# Tuning a nanobody against YtxJ

The target was the bacillithiol system redox-active protein YtxJ from a Rhodothermaceae bacterium, in a sequence that may cover just one domain. The binder was a 122-residue nanobody.

Target sequence: MSYRSIDSTDGLQDALDQSQSEPIVLFKHSNTCDLSAMARQEMVTIDIPVFELVVQTARPLSNHIEAHFGIRHESPQVILLSEGKAIFNASHRGVTADNIHSAVSPLLAS

Starting nanobody: QVQLQESGGGLVQPGGSLRLSCSASGSISNFYIMGWYRQALGKQRELVANINIRGRTNYIDSVKGRFTISRDNAKNMVYLQMNSLKPEDTAVYFCNARPLRVYKSEPSGDYWGQGTQVTVSS

Co-folded model of the target and the binder:
């Protein structure tokens, strides 16, 4: 389990690499928004590895993530990665530990 | 509740082979990651290899090309085929199993076996 900040495509590559072995969460948030603060309180309660970025200080990375996965940027936003692919995303009040829990359950059906 | 049982350790000459097996029994049947760690005398336990439920493997550099990890999800088994063994591979080998835990408030997920001795001696 880990919770780390990223601000570069190298950091994103680390997240993609780790997603080959276990599911991971990309978490975009704003450091000036109450809704993002609530989302962050949810994200610190999960044991799935979290790679967080603060949109205000990592704008180029945030734009790159939108382009790479084809998922429209929102803040706060989570994107669940498995095997290098986005398998779930949610934004705003949908950024919850329970939604992450529901999204990972299919990975156990192998 | 969950028990891991290793087998297949022993004494072997350099260049030889051993196959370790680990069975998991109890209330959890689908561990997301299973793997092998080893602890040489006087050293800290280190990862050797792991494999996730979908078959993705990871190895430390010193064993790549010599060791192969595999698993049988139906039997809840994980295996380590160890070829071209070297004296530096001498250690107690521990099976490890990790369920996928989402909430930090859930019980800790790692389970460990008792260990099996592997000795590579000339």
């Amino acid at each position: 389990m880990s919770y780390r900040s990223i601000d570069s495509t190298d950091g994103l590559q680390d997240a993609l690499d780790q997603s080959q072995s276990e599911p991971i969460v990309l978490f975009k948030h704003s450091n000036t928004c109450d809704l993002s603060a609530m989302a962050r309180q949810e994200m610190v309660t999960i044991d799935i590895p979290v790679f967080e970025l603060v949109v205000q200080t990592a704008r180029p990375l945030s734009n790159h993530i939108e382009a790479h996965f084809g998922i429209r940027h929102e803040s706060p936003q989570v994107i669940l990665l498995s095997e290098g692919k986005a398998i779930f995303n949610a934004s705003h009040r949908g950024v919850t530990a329970d939604n992450i829990h529901s999204a990972v359950s299919p990975l156990l059906a192998s | 509740q969950v028990q891991l049982q290793e087998s297949g350790g022993g004494l072997v000459q350099p260049g030889g082979s051993l196959r370790l097996s680990c069975s998991a029994s109890g209330s959890i049947s689908n561990f997301y990651i299973m793997g092998w760690y080893r602890q040489a005398l006087g050293k800290q336990r280190e990862l050797v290899a792991n494999i996730n439920i979908r078959g993705r493997t990871n190895y430390i550099d010193s064993v790549k090309g010599r060791f192969t990890i595999s698993r049988d999800n139906a039997k809840n088994m994980v295996y380590l085929q160890m070829n071209s063994l070297k004296p530096e591979d001498t250690a107690v080998y521990f099976c490890n199993a990790r369920p996928l835990r989402v909430y930090k408030s859930e019980p800790s997920g790692d389970y460990w076996g008792q260990g099996t001795q592997v000795t590579v001696s000339s």

The site combined helix and loop surfaces, including target Gln20 to Pro23, Val44 to Ile48, Glu83 and the C-terminal helix. Residues are numbered sequentially along each chain, not by an antibody scheme. All structures and outcomes here were computed predictions, with nothing measured at the bench.

At the start, the binder's CDR1 rested Tyr32 on target Glu22 and Pro23, while CDR2 reached target Gln20, Ser21 and Glu83. In CDR3, Leu100 sat in a hydrophobic patch, Arg101 paired with target Asp47, and Val102 and Lys104 hydrogen-bonded to the target's backbone. This design was the first running best.

## 1. I33F and Y103R

I33F with Y103R vs. the running best: predicted to bind more strongly. In CDR1, Ile33 had only grazed target Ser21 and Glu22, whereas the larger Phe33 packed against Glu22. In CDR3, Tyr103 had lain against target Ala97 and His101 and hydrogen-bonded to Asp98. Arg103 traded those contacts for a salt bridge with Asp98.

Binder Ile53 also picked up target Ser110, while binder Asn58 lost its hydrogen bond to target Ser21. Fuller packing and charge pairing could each have helped, and both swaps were carried forward.

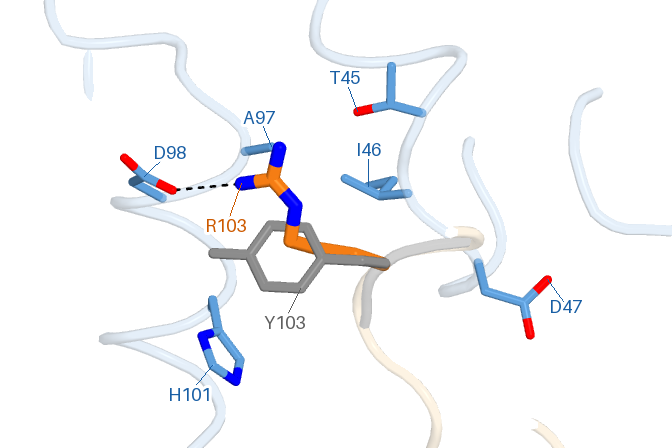
Y103R near target Ala97, Asp98 and His101, with the old side chain in gray, the new one in orange and target residues in blue. Throughout, dashed lines are the polar contacts of just the one model drawn; the text goes by what most predictions agree on, which may be fewer bonds.

## 2. S29T and R101N

This candidate's affinity was estimated to be far lower than that of the running best. Ser29 in CDR1 had brushed target Leu108, and Thr29 made no consistent contact. Arg101 in CDR3 had packed and formed a salt bridge with target Asp47, but the short, neutral Asn101 only skimmed Asp47 and Ile48. The lost charge pair was the likelier cause, though Thr29 may have contributed.

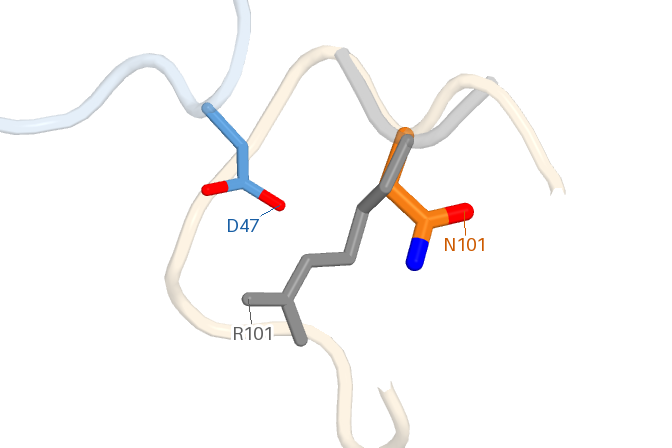
R101N beside target Asp47.

## 3. Y32W and I53P

With Y32W and I53P, engagement with the target was predicted to be impaired. Tyr32 had packed on target Pro23. The bigger Trp32 also reached Glu22, Leu107 and Leu108 and hydrogen-bonded to the Ser21 backbone. In CDR2, however, Pro53 gave up the contact Ile53 had made with target Ser110.

Proline may have constrained the loop badly, or the indole may have fitted less comfortably than its reach suggested. Neither swap was kept.

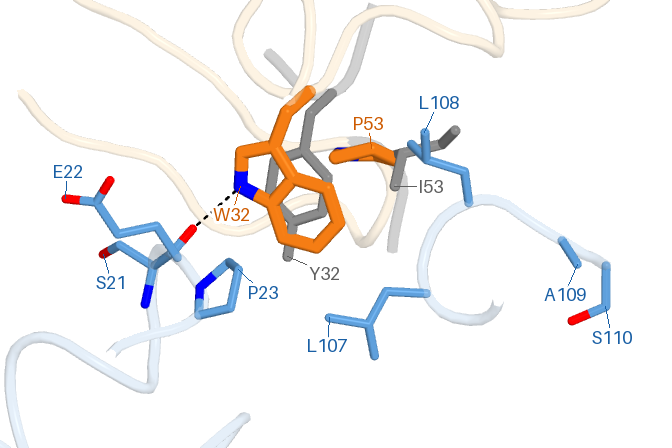
Y32W and I53P with target Ser21 to Pro23 and Leu107 to Ser110.

## 4. F33T and R54N

In the F33T, R54N candidate, predicted recognition of the target was much poorer than in the running best. No reliable pose emerged, so the new contacts were unknown. Threonine removed the ring that had lain on target Glu22, and asparagine removed the CDR2 charge that had paired with target Glu83. Either loss could have mattered.

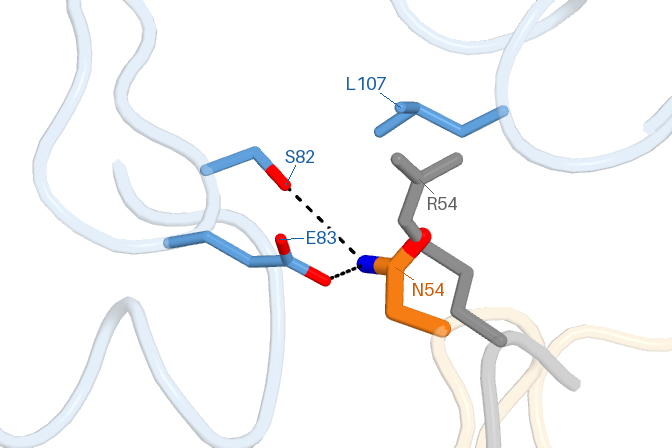
R54N near target Ser82, Glu83 and Leu107.

## 5. R101A

R101A vs. the running best: weaker predicted binding. Ala101 made only glancing contact with target Asp47 and Ile48, and the salt bridge was gone. Nearby, binder Lys104 lost its hydrogen bonds to the backbone of target Val44 and Thr45 and its packing on Ile46.

New contacts from binder Arg54 to target Leu107 and binder Val102 to target Ile46 did not compensate. This single swap suggested that Arg101 both matched the acidic Asp47 and helped seat the rest of CDR3, so it stayed.

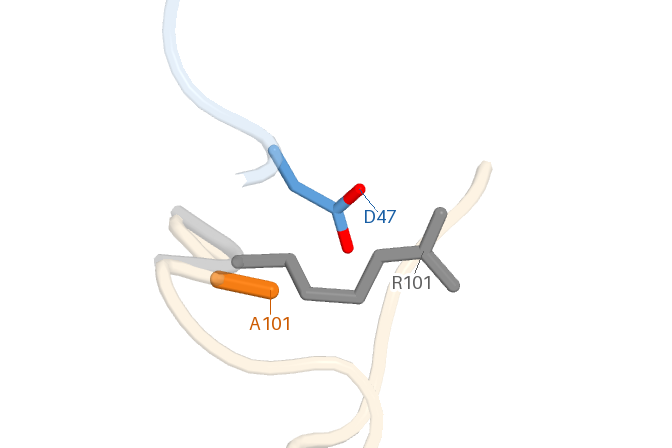
R101A beside target Asp47.

## 6. F33G

The F33G candidate's affinity was estimated to be far below that of the running best, and it had no dependable pose. Glycine removed the whole side chain that had packed on target Glu22. It also frees the backbone, so the cost may have combined an empty space at the interface with a looser CDR1.

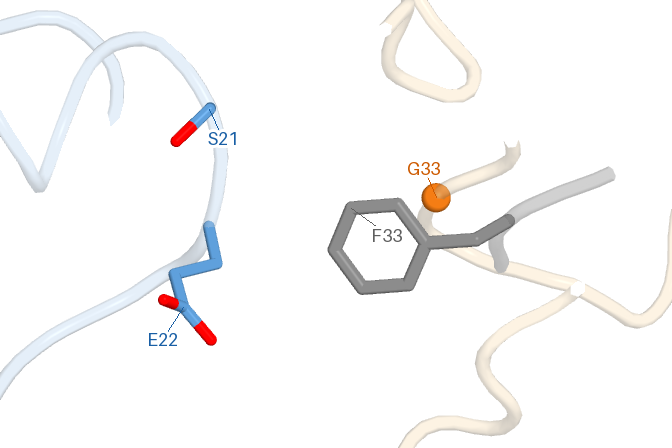
F33G next to target Ser21 and Glu22.

## 7. N52D and R56K

If the binder took on N52D and R56K, its engagement was expected to be severely impaired. The complex could not be modelled with confidence. Both CDR2 residues had been hydrogen bonding, Asn52 with the backbone of target Ser21 and Arg56 with target Gln20, on which it also packed.

The swaps looked conservative, but aspartate lacks asparagine's donor group and lysine lacks arginine's broad, flat tip. This candidate could not separate their effects.

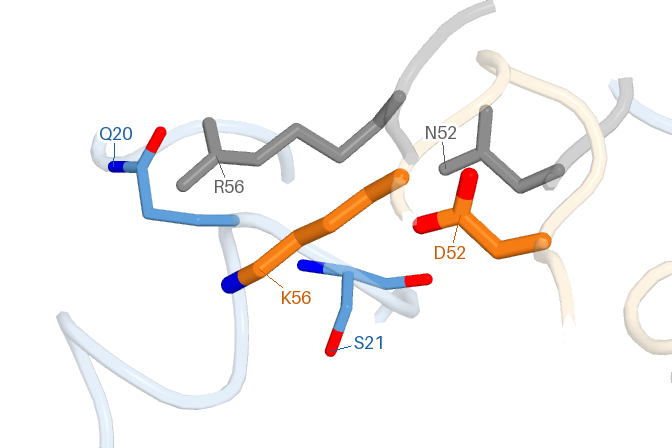
R56K and N52D beside target Gln20 and Ser21.

## 8. R56F and N58E

With R56F and N58E, predicted recognition was improved over the running best. Phe56 gave up the hydrogen bond Arg56 had made to target Gln20, but packed against both Gln20 and Ser21. Asn58 had lacked a stable contact, and Glu58 lightly touched target Ser21. Binder Asn52 also gained a hydrogen bond to the target's Gln20 backbone.

A ring can lie well against polar residues, and this one may have settled CDR2 more closely, though the credit belonged to the pair. Both swaps joined the running best.

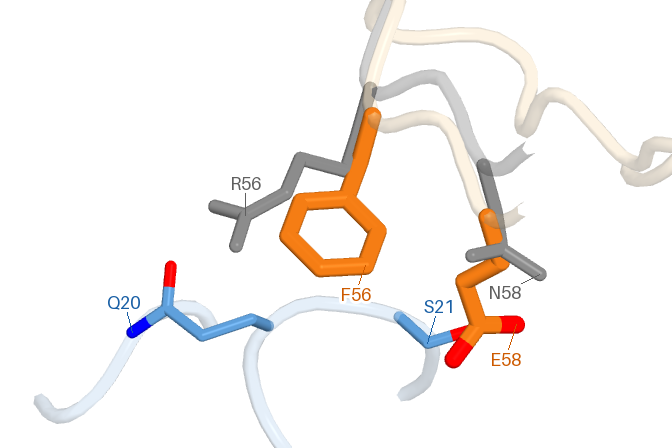
R56F and N58E beside target Gln20 and Ser21.

## 9. P99R

P99R vs. the running best: stronger, by prediction. Neither proline nor arginine at this CDR3 position held a lasting contact with the target. The changes appeared in CDR1, where Ser29 gained a backbone-to-backbone hydrogen bond with target Ser110, and Tyr32 shifted from target Leu108 onto Glu22 and Pro23.

Direct contacts did not explain the gain. Removing proline may have let the loops adjust, or the added positive charge may have suited an acidic neighbourhood. The swap was carried forward.

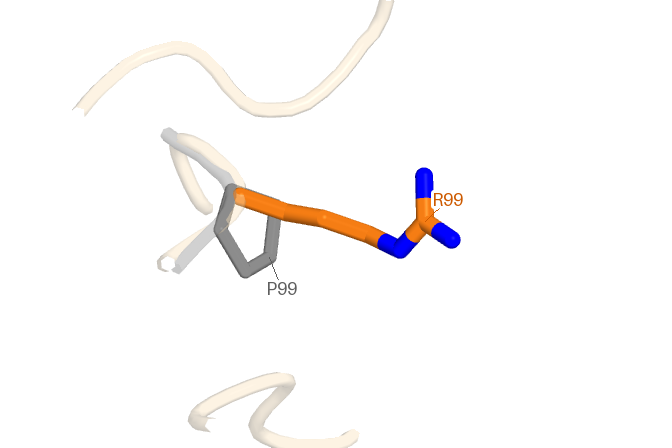
P99R, with no target residue close enough to be drawn.

## 10. I53V

The I53V candidate's affinity was estimated to be lower than that of the running best. Ile53 had packed against target Ala109 and Ser110, while valine, one carbon smaller, only brushed Leu107 and Ser110. The backbone bond from binder Ser29 to target Ser110 disappeared too. Isoleucine's extra reach probably helped hold the target's tail in place, and it was retained.

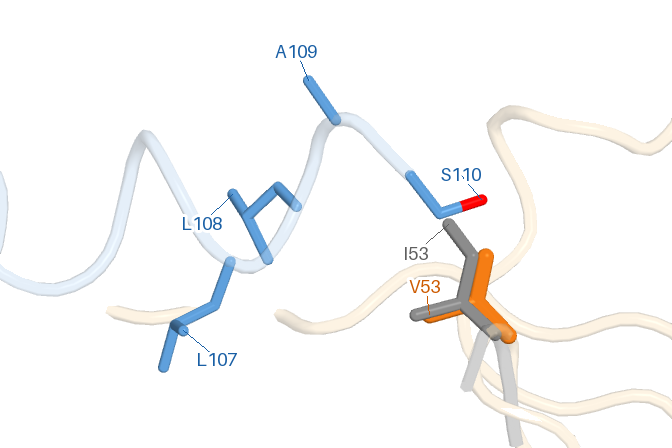
I53V with target Leu107 to Ser110.

## 11. E58H and K104N

With E58H and K104N in the binder, engagement was predicted to be badly impaired, and no trustworthy pose was found. By then, Glu58 had been hydrogen bonding to target Ser21. Lys104 had stretched along target Thr45, Ile46 and Asp47, bonding to the backbone of Val44 and Thr45.

Asparagine could in principle keep a main-chain bond, but lacks lysine's length and charge. That was a plausible cause, as was the change to histidine.

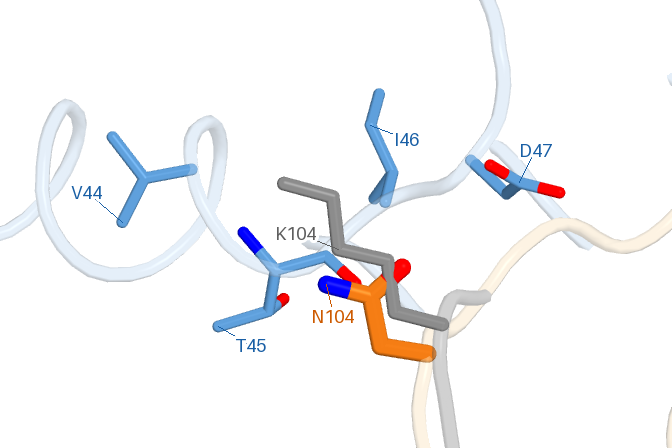
K104N beside target Val44 to Asp47.

## 12. F33L

In the F33L candidate, predicted recognition was far poorer than in the running best. Phe33 had packed on target Ser21 and Glu22, and with leucine there was no credible pose. Since leucine is also sizeable and nonpolar, hydrophobicity alone seemed insufficient. The ring's flat shape probably mattered in this design.

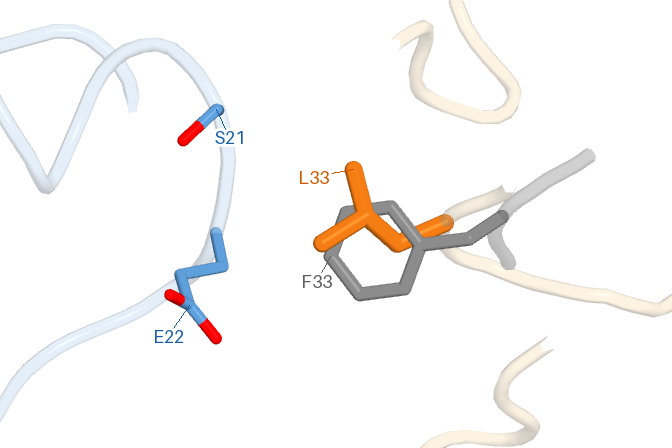
F33L next to target Ser21 and Glu22.

## 13. F56W and L100T

F56W with L100T vs. the running best: much weaker in the prediction, with the placement left uncertain. Phe56 had fitted against target Gln20 and Ser21, where tryptophan may have been too bulky. Leu100 had occupied the hydrophobic patch of target Pro23, Ile48 and Leu108, which the smaller, polar threonine would be expected to fill poorly. Neither swap was tested alone.

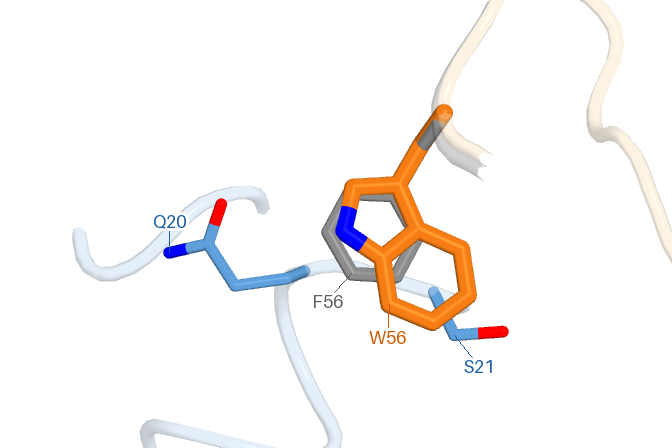
F56W near target Gln20 and Ser21, with the variant overlaid on the earlier design's pose.

## 14. Y32R and K104E

This candidate's affinity was estimated to be much lower than that of the running best, and it yielded no reliable complex. Arg32 replaced the ring that had rested on target Glu22 and Pro23. Glu104 put a negative charge where lysine had approached target Asp47 and the Val44 backbone. Repulsion there was a reasonable suspect, alongside the lost aromatic packing.

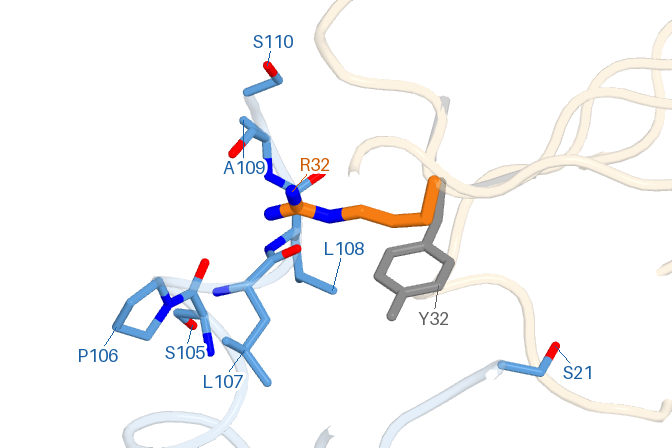
Y32R near target Ser21 and Ser105 to Ser110, with the variant overlaid on the earlier design's pose.

## 15. N52D

If the binder took on N52D alone, engagement was expected to be severely impaired. Asn52 had hydrogen-bonded to the backbone of target Gln20 and Ser21, and the aspartate version could not be placed with confidence. Asparagine's amide can donate to backbone carbonyls, whereas a carboxylate cannot and is costly to bury. This swap might therefore have been enough to account for candidate 7 as well.

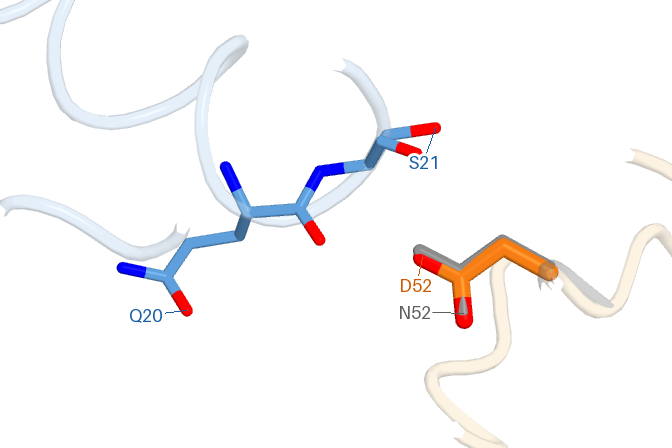
N52D near target Gln20 and Ser21, with the variant overlaid on the earlier design's pose.

## 16. Y32S and F56D

With Y32S and F56D, predicted recognition was far poorer than in the running best, and the pose was unresolved. Tyr32 had covered target Glu22 and Pro23, and Phe56 had covered target Gln20 and Ser21. Small polar replacements probably left this stretch underpacked, although each swap's share was unknown.

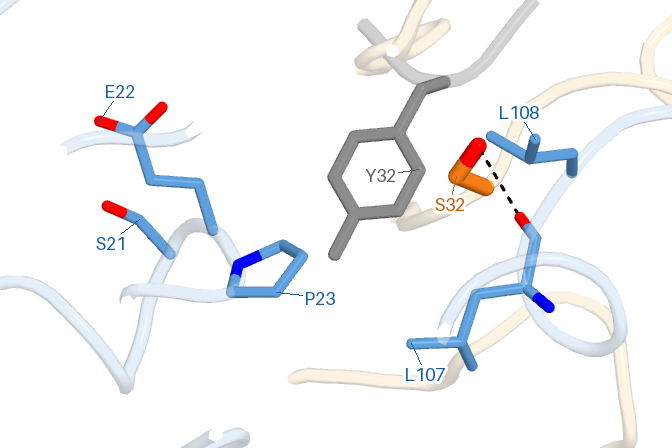
Y32S with target Ser21 to Pro23, Leu107 and Leu108.

## 17. F33N and V102S

F33N with V102S vs. the running best: predicted to be far weaker, without a convincing pose. Asn33 removed the ring from target Ser21 and Glu22. Binder Val102 had packed on target His101 and Val104 while pairing its backbone with that of Asp47. Serine could retain that bond but would offer little nonpolar surface. Given the earlier results at position 33, the loss could not be pinned on Ser102.

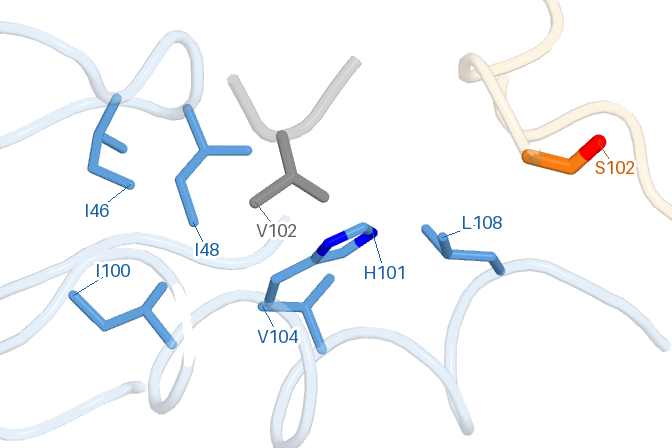
V102S near target Ile48, His101 and Val104, with the variant overlaid on the earlier design's pose.

## The final design and what the target wants

The best design overall was candidate 9, carrying I33F, R56F, N58E, P99R and Y103R. It was predicted to bind far better than the starting nanobody, with a confidently modelled interface.

Final sequence: QVQLQESGGGLVQPGGSLRLSCSASGSISNFYFMGWYRQALGKQRELVANINIRGFTEYIDSVKGRFTISRDNAKNMVYLQMNSLKPEDTAVYFCNARRLRVRKSEPSGDYWGQGTQVTVSS

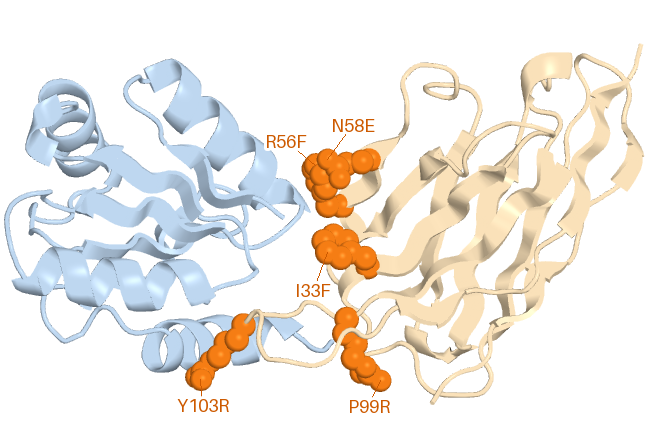
The final complex, with the target in pale blue, the binder in pale orange and side chains that differ from the start as orange spheres.

Over target Gln20 to Pro23, the predictions favored aromatic packing from binder Tyr32, Phe33 and Phe56, with hydrogen bonds from Asn52 and Glu58. The evidence was firmest for phenylalanine at 33 and a neutral amide at 52. At the target's tail, they favored Ile53 on Ala109 and Ser110, accompanied by backbone bonds from binder Ser29 to Ser110 and binder Arg54 to Leu107.

In CDR3, they favored long, positive side chains: Arg101 for target Asp47, Arg103 for target Asp98, and Lys104 along target Val44 to Asp47. Nonpolar Leu100 and Val102 covered the patch around target Pro23, Ile48, Val104 and Leu108. Of these five binder positions, only 101 was tested alone. Arginine was also preferred to proline at 99, apparently through an indirect effect.

The predictions argued against shrinking binder positions 33 or 53, making 52 acidic, or removing the charge at 101. Less conclusively, because the swaps came in pairs, they disfavored losing the rings at 32 and 56 or enlarging them to tryptophan, putting polar residues at 100 and 102, and replacing the positive charges at 54 and 104.